Engineer: The target is the putative tyrosine-protein phosphatase OCA1 from Pucciniales.

Target sequence: MDQLNQQNRSGSKLVPPPNFGFVETDLYRSGEPSELSFRFIGSLKLRSLLWLAPRKPSDKFEEFLKVGGVVLHDLGIRHAASLDAVTEQSVTQALNLILNPSVYPLMIMCAGGSHRTGTVVGCLRKLQGWNLASIFEEYRRYAGAQHHIMNEQCEFNFLKHFLKKRKEKKV

Starting binder: SAAKAAMEEMLSVTQEMVDKFLDGKLTDKEMEKIEKKFGKAFGKFVSDPLANNYRGAFLAGFVRIVKNLDAKLAQ

Predicted complex (target, then binder):
Amino acid sequence: MDQLNQQNRSGSKLVPPPNFGFVETDLYRSGEPSELSFRFIGSLKLRSLLWLAPRKPSDKFEEFLKVGGVVLHDLGIRHAASLDAVTEQSVTQALNLILNPSVYPLMIMCAGGSHRTGTVVGCLRKLQGWNLASIFEEYRRYAGAQHHIMNEQCEFNFLKHFLKKRKEKKV
Amino acid sequence: SAAKAAMEEMLSVTQEMVDKFLDGKLTDKEMEKIEKKFGKAFGKFVSDPLANNYRGAFLAGFVRIVKNLDAKLAQ
């Protein structure tokens, strides 16, 4: 397959996954790729993938990760019955992983790469001392093609999460 | 119009959440009530064919709420 793909594809174009972005050096974010984006993902030479969606990755993507030796950290499936897309426990586990240099290069991913991914990245920015307006601007940047139906609810949920998080930090 | 009213309700509920947070009155029960109010307003908004006319206005209002909150937290 790899030999055929290298020889017979009409172009060598690397197609990024949905909502692809750089968070920091060797730290990336996106939604779930289709097979079209597997070469792009492979070019990142990921050591680890942080999965936040409440379902398993697709069978093809799981196989791609296994073949490539990428360690899957699935933080979504344990709470699939919950209506809360991002729990405090899952955010804490995600941040602990993000702060561990041994798992890099690291990709943060959910289904669309916007809400769950954006909440985790927003929490990282809070730890780094960003103000809420700057964190929200980054969140909005990746709200992209889905924003007309889900953006207002997602924007409200984002703010709610930060107010809940700040309440819990008091003495 | 109905879309405008729903957009204004979404902003009003967002402001209520922020105000209760600043007043120390945003309990888990109050959060649940606010979430329900917002969801209802959002449902009305997205079901209205004119909703797209007001998405920019919602965003502008939401950004104002966030910036004012940042300013108050800096005090």

Analyst: All structures and binding outcomes here are computed predictions, not measurements.

Engineer: What does p.Val18Ile + p.Arg55Gln do to the starting binder?

Analyst: Predicted binding is far weaker, and the mutant has no reliable placement. In binder helix 3, Arg55 forms a salt bridge with target Glu152 and a hydrogen bond to the backbone of target His148. Glutamine removes that charge pairing, a plausible cause, although the substitution at peripheral Val18 may contribute. The start remains the running best.

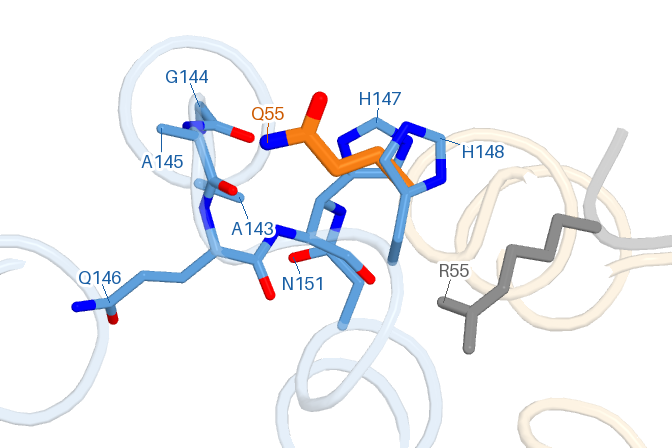
Binder p.Arg55Gln overlaid on the earlier pose near target His147, His148 and Asn151, with the old side chain gray, the new orange and target residues blue. Here and below, any dashes link polar atoms that lie close in one sampled model; the text counts only contacts that most of the models share.

Engineer: How about p.Phe62Tyr + p.Val66Gln, both in helix 3?

Analyst: It comes out behind in the prediction and is dropped. Tyr62 keeps the ring's contacts with target Phe136, Glu155 and Leu159, adding a hydrogen bond to the Glu155 backbone. Gln66 trades target Ala133 and Leu159 for Phe136, which binder Leu59 and Val63 no longer reach. A polar amide may suit this hydrophobic patch poorly, but neither substitution is isolated.

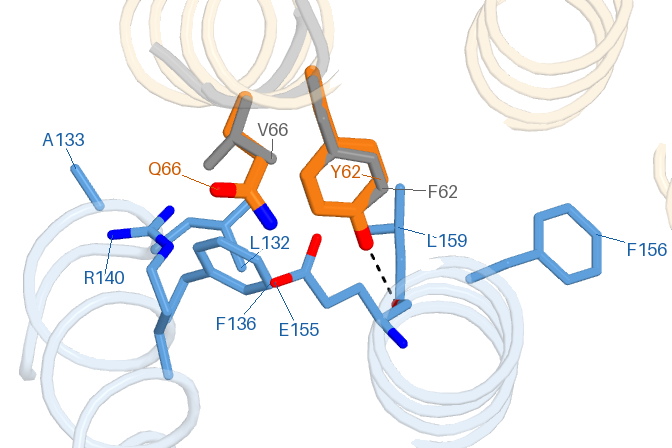
Binder p.Phe62Tyr + p.Val66Gln beside target Leu132, Phe136, Glu155 and Leu159.

Engineer: And p.Phe45Trp + p.Phe62Leu?

Analyst: The pair is predicted to diminish binding sharply, leaving no convincing complex. Phe45 in binder helix 2 rests against target Glu152, where tryptophan may be too bulky. Leucine at 62 may cover target Phe136 and Leu159 less well than a ring does. Both phenylalanines stay.

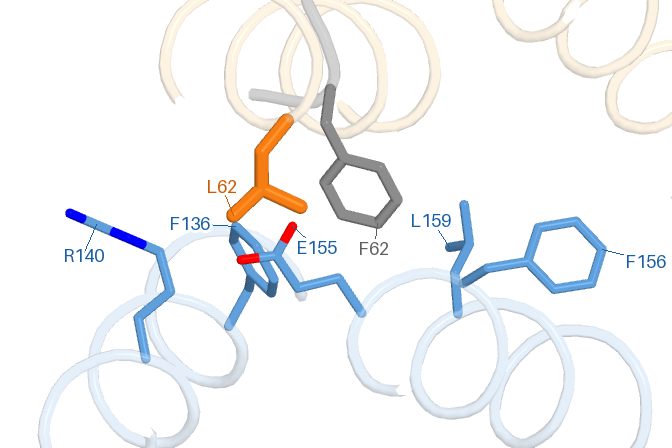
Binder p.Phe62Leu overlaid on the earlier pose, with target Phe136, Glu155 and Leu159.

Engineer: What happens with p.Phe21Met + p.Leu73Arg?

Analyst: This mutant falls far behind in the prediction, with no dependable binding mode, and is discarded. Phe21 in binder helix 1 lies against target Leu163 and Arg166, and binder Leu73 also meets Arg166. Methionine gives up a flat packing surface, while the new arginine could repel the target's.

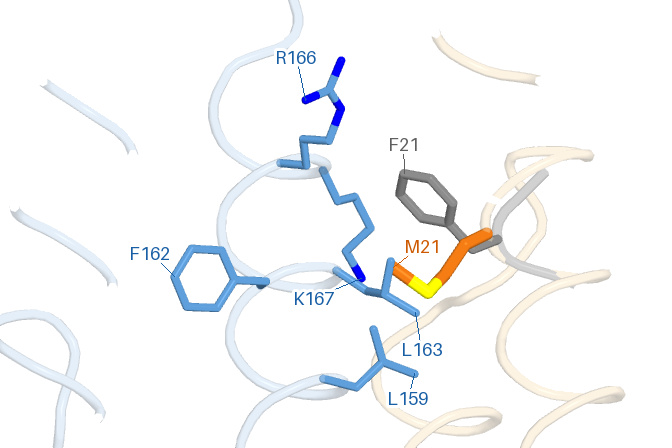
Binder p.Phe21Met on the earlier pose, near target Leu163 and Arg166.

Engineer: What about p.Leu59Glu + p.Val63Leu in helix 3?

Analyst: Predicted binding is stronger, making this the running best. Both old side chains touch target Phe136. In the mutant, the longer Leu63 meets target Glu137, binder Val66 picks up Phe136, and Glu59 stays against target Arg140. Glutamate complements that arginine but also sits near target Glu152 and Glu155, so its charge is a mixed blessing. The gain could come from repacking, charge or both.

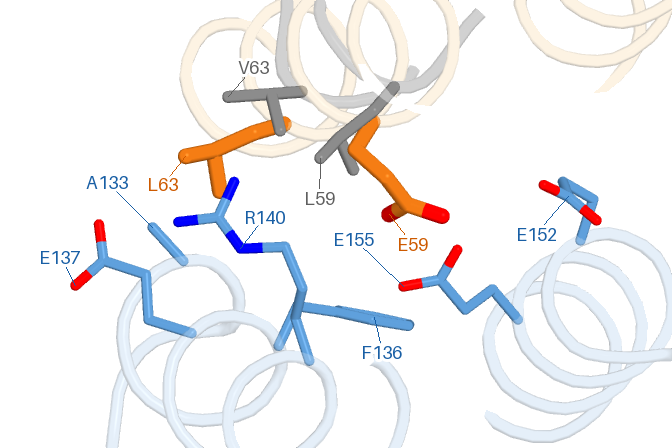
Binder p.Leu59Glu + p.Val63Leu among target Phe136, Glu137, Arg140 and Glu155.

Engineer: On that background, how does p.Met17Glu + p.Phe38Tyr fare?

Analyst: It comes out far behind in the prediction and cannot be placed with confidence. Met17 in binder helix 1 nestles among target Phe156, Leu159, Lys160 and Leu163, a largely hydrophobic site where burying a carboxylate is probably costly. Binder Phe38 lies against target Glu152, Gln153 and Phe156, and may lack room for a hydroxyl. Neither substitution is kept.

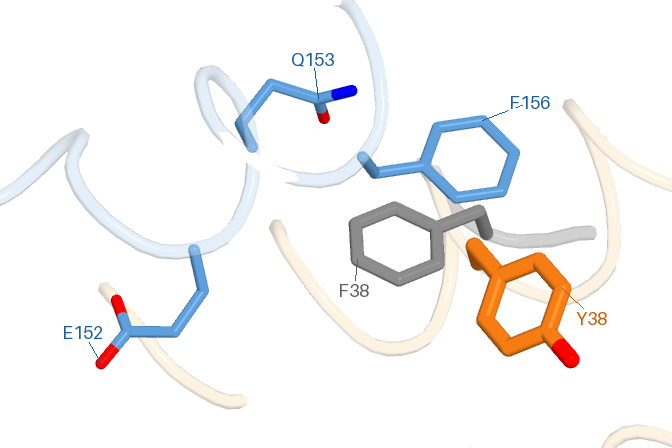
Binder p.Phe38Tyr on the earlier pose, facing target Glu152, Gln153 and Phe156.

Engineer: And p.Leu63Ile + p.Asp70Val?

Analyst: Predicted binding is much weaker, with no trustworthy arrangement of the chains, so the running best stands. Asp70 in binder helix 3 hydrogen-bonds to the backbone of target Leu132 and Ala133 at the start of a helix, a natural site for a carboxylate. Valine cannot make those bonds. Isoleucine at 63, branching nearer the backbone, could also disturb the contact with target Glu137.

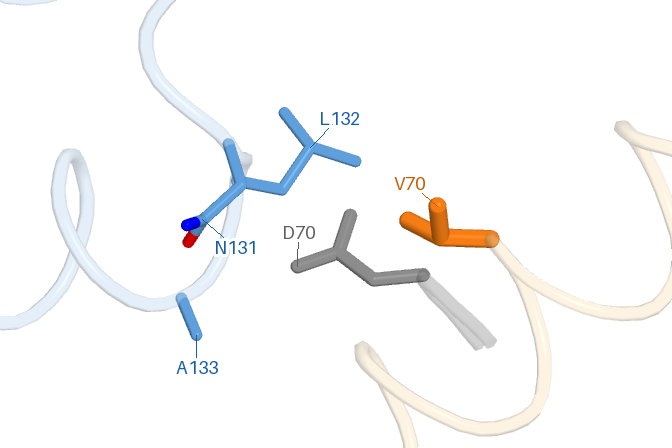
Binder p.Asp70Val beside target Asn131, Leu132 and Ala133.

Engineer: What does p.Met17Trp + p.Val66Leu do?

Analyst: It is predicted to boost binding, and both substitutions join the running best. Trp17 retains methionine's contacts with target Phe156, Leu159, Lys160 and Leu163, and adds a hydrogen bond to the Leu163 backbone. Leu66 keeps target Phe136 and exchanges Leu132 and Ala133 for Leu159. Binder Met31 and Glu35 gain contact with target Phe156, although links to target Lys167 disappear. The larger side chains may together fill the hydrophobic surface better.

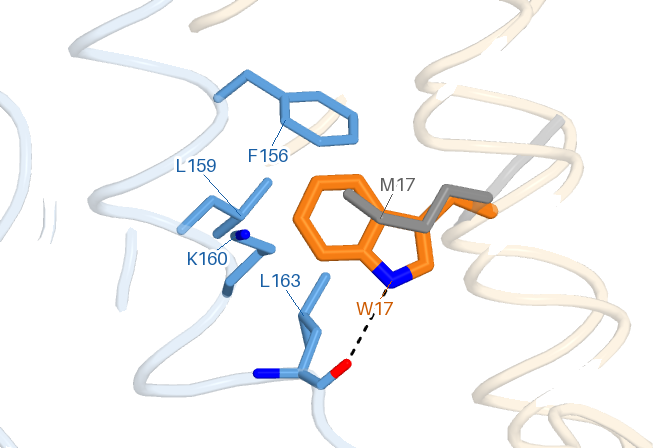
Binder p.Met17Trp with target Phe156, Leu159, Lys160 and Leu163.

Engineer: How does p.Leu22Met + p.Ile34Met + p.Glu59Ile compare?

Analyst: It lands far behind in the prediction and is set aside. In the running best, Glu59 forms a salt bridge with target Arg140; isoleucine keeps the contact without the charge. Met34 in helix 2 only grazes target Phe156, which Ile34 packs against, and binder Met31 loses target Phe156 and Lys160. Position 22 has little contact to lose. Looser helix 2 packing and the missing bridge are both plausible causes.

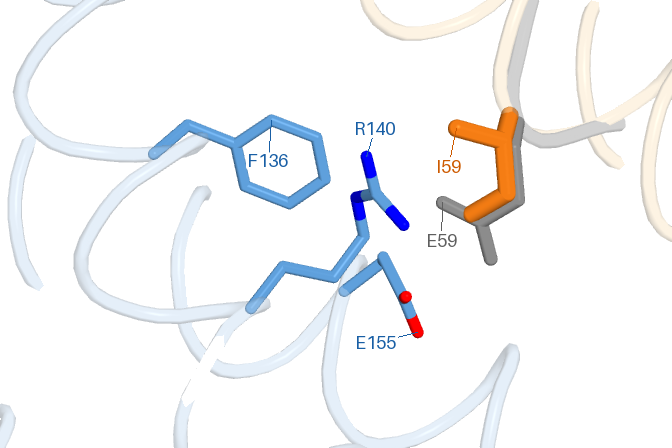
Binder p.Glu59Ile near target Phe136, Arg140 and Glu155.

Engineer: What about p.Leu26Lys + p.Arg55Ile + p.Phe58Leu?

Analyst: These are predicted to diminish binding greatly, and no credible complex emerges. Replacing Arg55 again removes its salt bridge with target Glu152, while Leu58 shrinks the side chain resting on that same glutamate. Lys26 puts a positive charge in the binder loop near target Lys164 and Lys165. Any of these could hurt, and none carries forward.

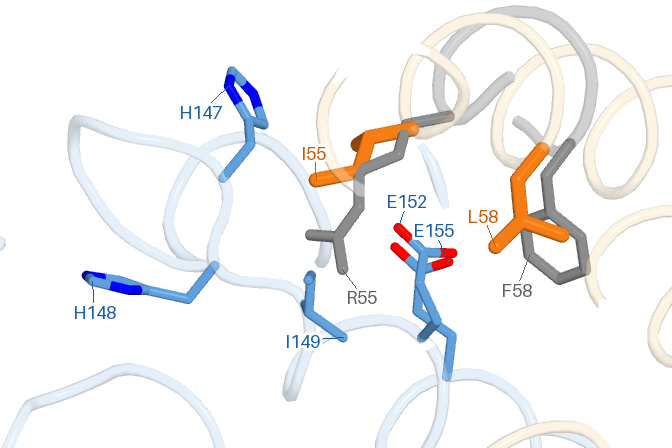
Binder p.Arg55Ile + p.Phe58Leu near target His147, His148 and Glu152.

Engineer: And p.Val18Glu + p.Phe38Met?

Analyst: Predicted binding is far weaker, so both are dropped. Binder Phe38 spans target Glu152, Gln153 and Phe156, whereas methionine holds only Phe156, suggesting that the ring's breadth matters. Glu18 loses valine's faint touch on target Leu163 and may carry a cost of its own. Binder Leu66 also slips off target Leu159.

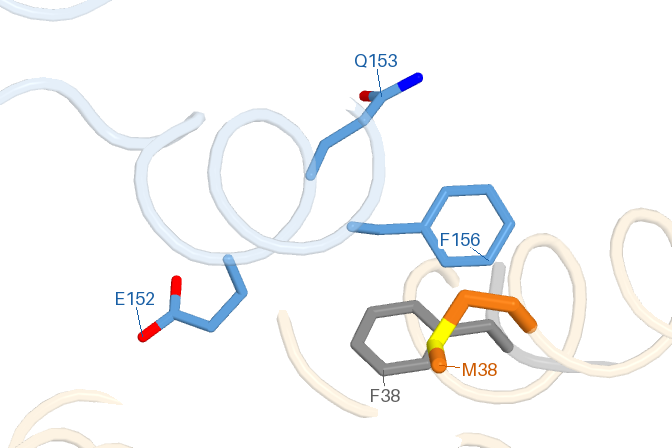
Binder p.Phe38Met with target Glu152, Gln153 and Phe156.

Engineer: What comes of p.Leu26Trp + p.Ile34Leu?

Analyst: The mutant comes out far behind the running best in the prediction. Trp26 finds no lasting partner despite its size, and Leu34 loses target Phe156. Binder Met31 again leaves target Phe156 and Lys160, and binder Trp17 leaves target Leu159. Both mutants at 34 loosen this region, hinting that isoleucine's shape matters, though each carries other substitutions.

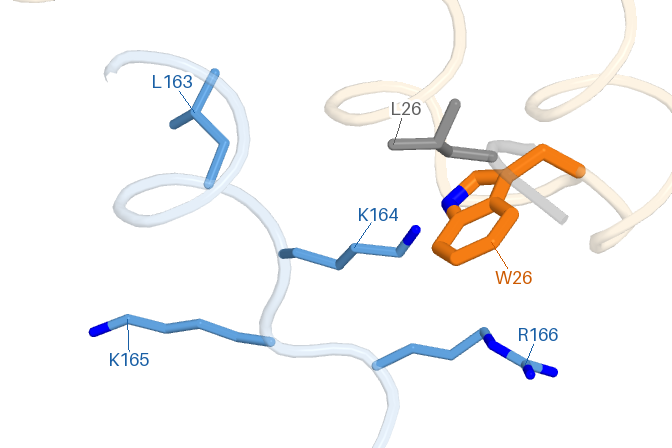
Binder p.Leu26Trp near target Leu163, Lys164, Lys165 and Arg166.

Engineer: How about p.Phe42Ile + p.Phe62Tyr?

Analyst: Predicted binding is much weaker, and neither is retained. In helix 2, Ile42 keeps target Glu152 and Gln153 but loses Asn151, while neighboring binder Phe38 loses Glu152 and Gln153. Tyr62 preserves its packing and again bonds to the backbone of target Glu155. An extra hydrogen bond apparently need not offset packing lost elsewhere.

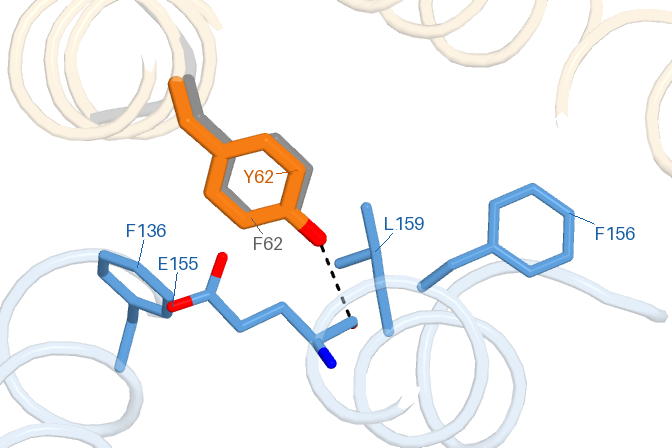
Binder p.Phe62Tyr among target Phe136, Glu155, Phe156 and Leu159.

Engineer: What happens with p.Ser47Gly + p.Phe58Ile + p.Glu59Lys?

Analyst: It comes out ahead in the prediction and becomes the running best. Lys59 replaces a negative charge near target Glu152 and Glu155 with a salt bridge to Glu155. It gives up the bridge to target Arg140, now a like-charged neighbor, but hydrogen-bonds to that residue through its own backbone. Ile58 still meets target Glu152, and position 47 has no steady contact before or after. Binder Phe45 and Phe62 lose target Glu152 and Leu159, respectively. The charge reversal is an appealing explanation, but it is not isolated.

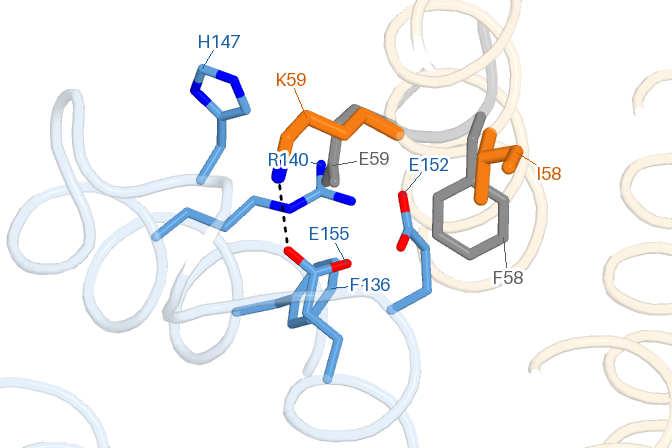
Binder p.Phe58Ile + p.Glu59Lys beside target Arg140, Glu152 and Glu155.

Engineer: And p.Trp17Gln + p.Phe21Gln in helix 1?

Analyst: Together they are predicted to diminish binding severely, leaving the binder's position uncertain. The two rings cover the target from Phe156 and Leu159 through Leu163 to Arg166. Smaller, polar glutamines probably cannot replace that hydrophobic cover, and the rings stay.

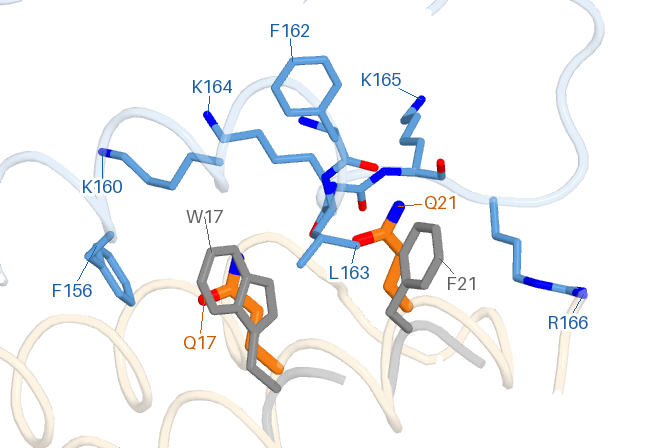
Binder p.Trp17Gln + p.Phe21Gln on the earlier pose, with target Phe156, Leu163 and Arg166.

Engineer: What does p.Phe38Tyr + p.Leu73Lys do?

Analyst: It falls far behind in the prediction, with no reliable complex, and is dropped. Tyr38 adds a hydroxyl where phenylalanine fits against target Glu152, Gln153 and Phe156. Lys73 adds positive charge where leucine only brushes target Leu132 and Arg166. Both echo earlier setbacks, but their effects cannot be separated.

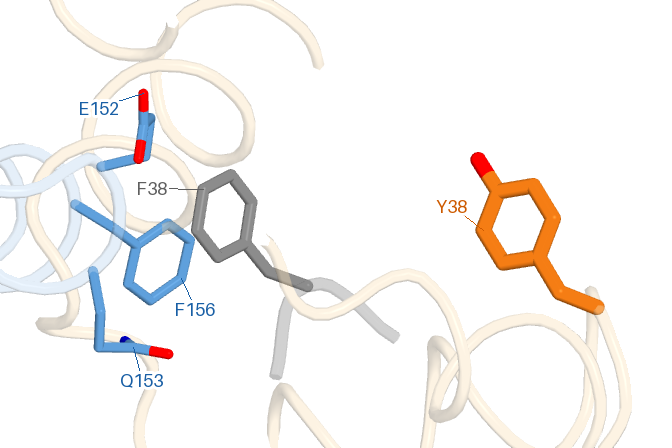
Binder p.Phe38Tyr overlaid on the earlier pose beside target Glu152, Gln153 and Phe156.

Engineer: Which design is best overall?

Analyst: The one carrying p.Met17Trp + p.Ser47Gly + p.Phe58Ile + p.Leu59Lys + p.Val63Leu + p.Val66Leu relative to the start. Its predicted binding is far stronger, and its interface is modelled with confidence.

Its sequence: SAAKAAMEEMLSVTQEWVDKFLDGKLTDKEMEKIEKKFGKAFGKFVGDPLANNYRGAIKAGFLRILKNLDAKLAQ

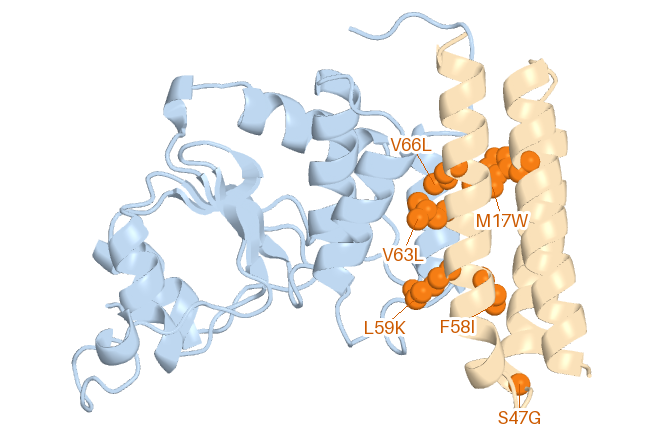
The whole final complex, with the target pale blue, the binder pale orange and side chains that differ from the start as orange spheres.

Engineer: So what does this target want from a binder?

Analyst: The predictions favor broad hydrophobic cover: binder Trp17 and Phe21 around target Leu163, binder Met31, Ile34 and Phe38 on target Phe156, and binder Phe62 and Leu66 on target Phe136. Binder Phe42 and Leu63 extend that packing to target Gln153 and Glu137, respectively.

Around it they favor matched polar groups: binder Arg55 with target Glu152, binder Lys59 with target Glu155, binder Glu35 with target Lys160, and binder Asp70 against the backbone of target Leu132 and Ala133.

They disfavor mutants with polar residues at binder positions 17, 21 or 66, added hydroxyls at 38 or 62, positive charge at 73, or replacements for Ile34, Phe38, Arg55 or Asp70. Because the substitutions come in groups, each preference at a single position remains an inference.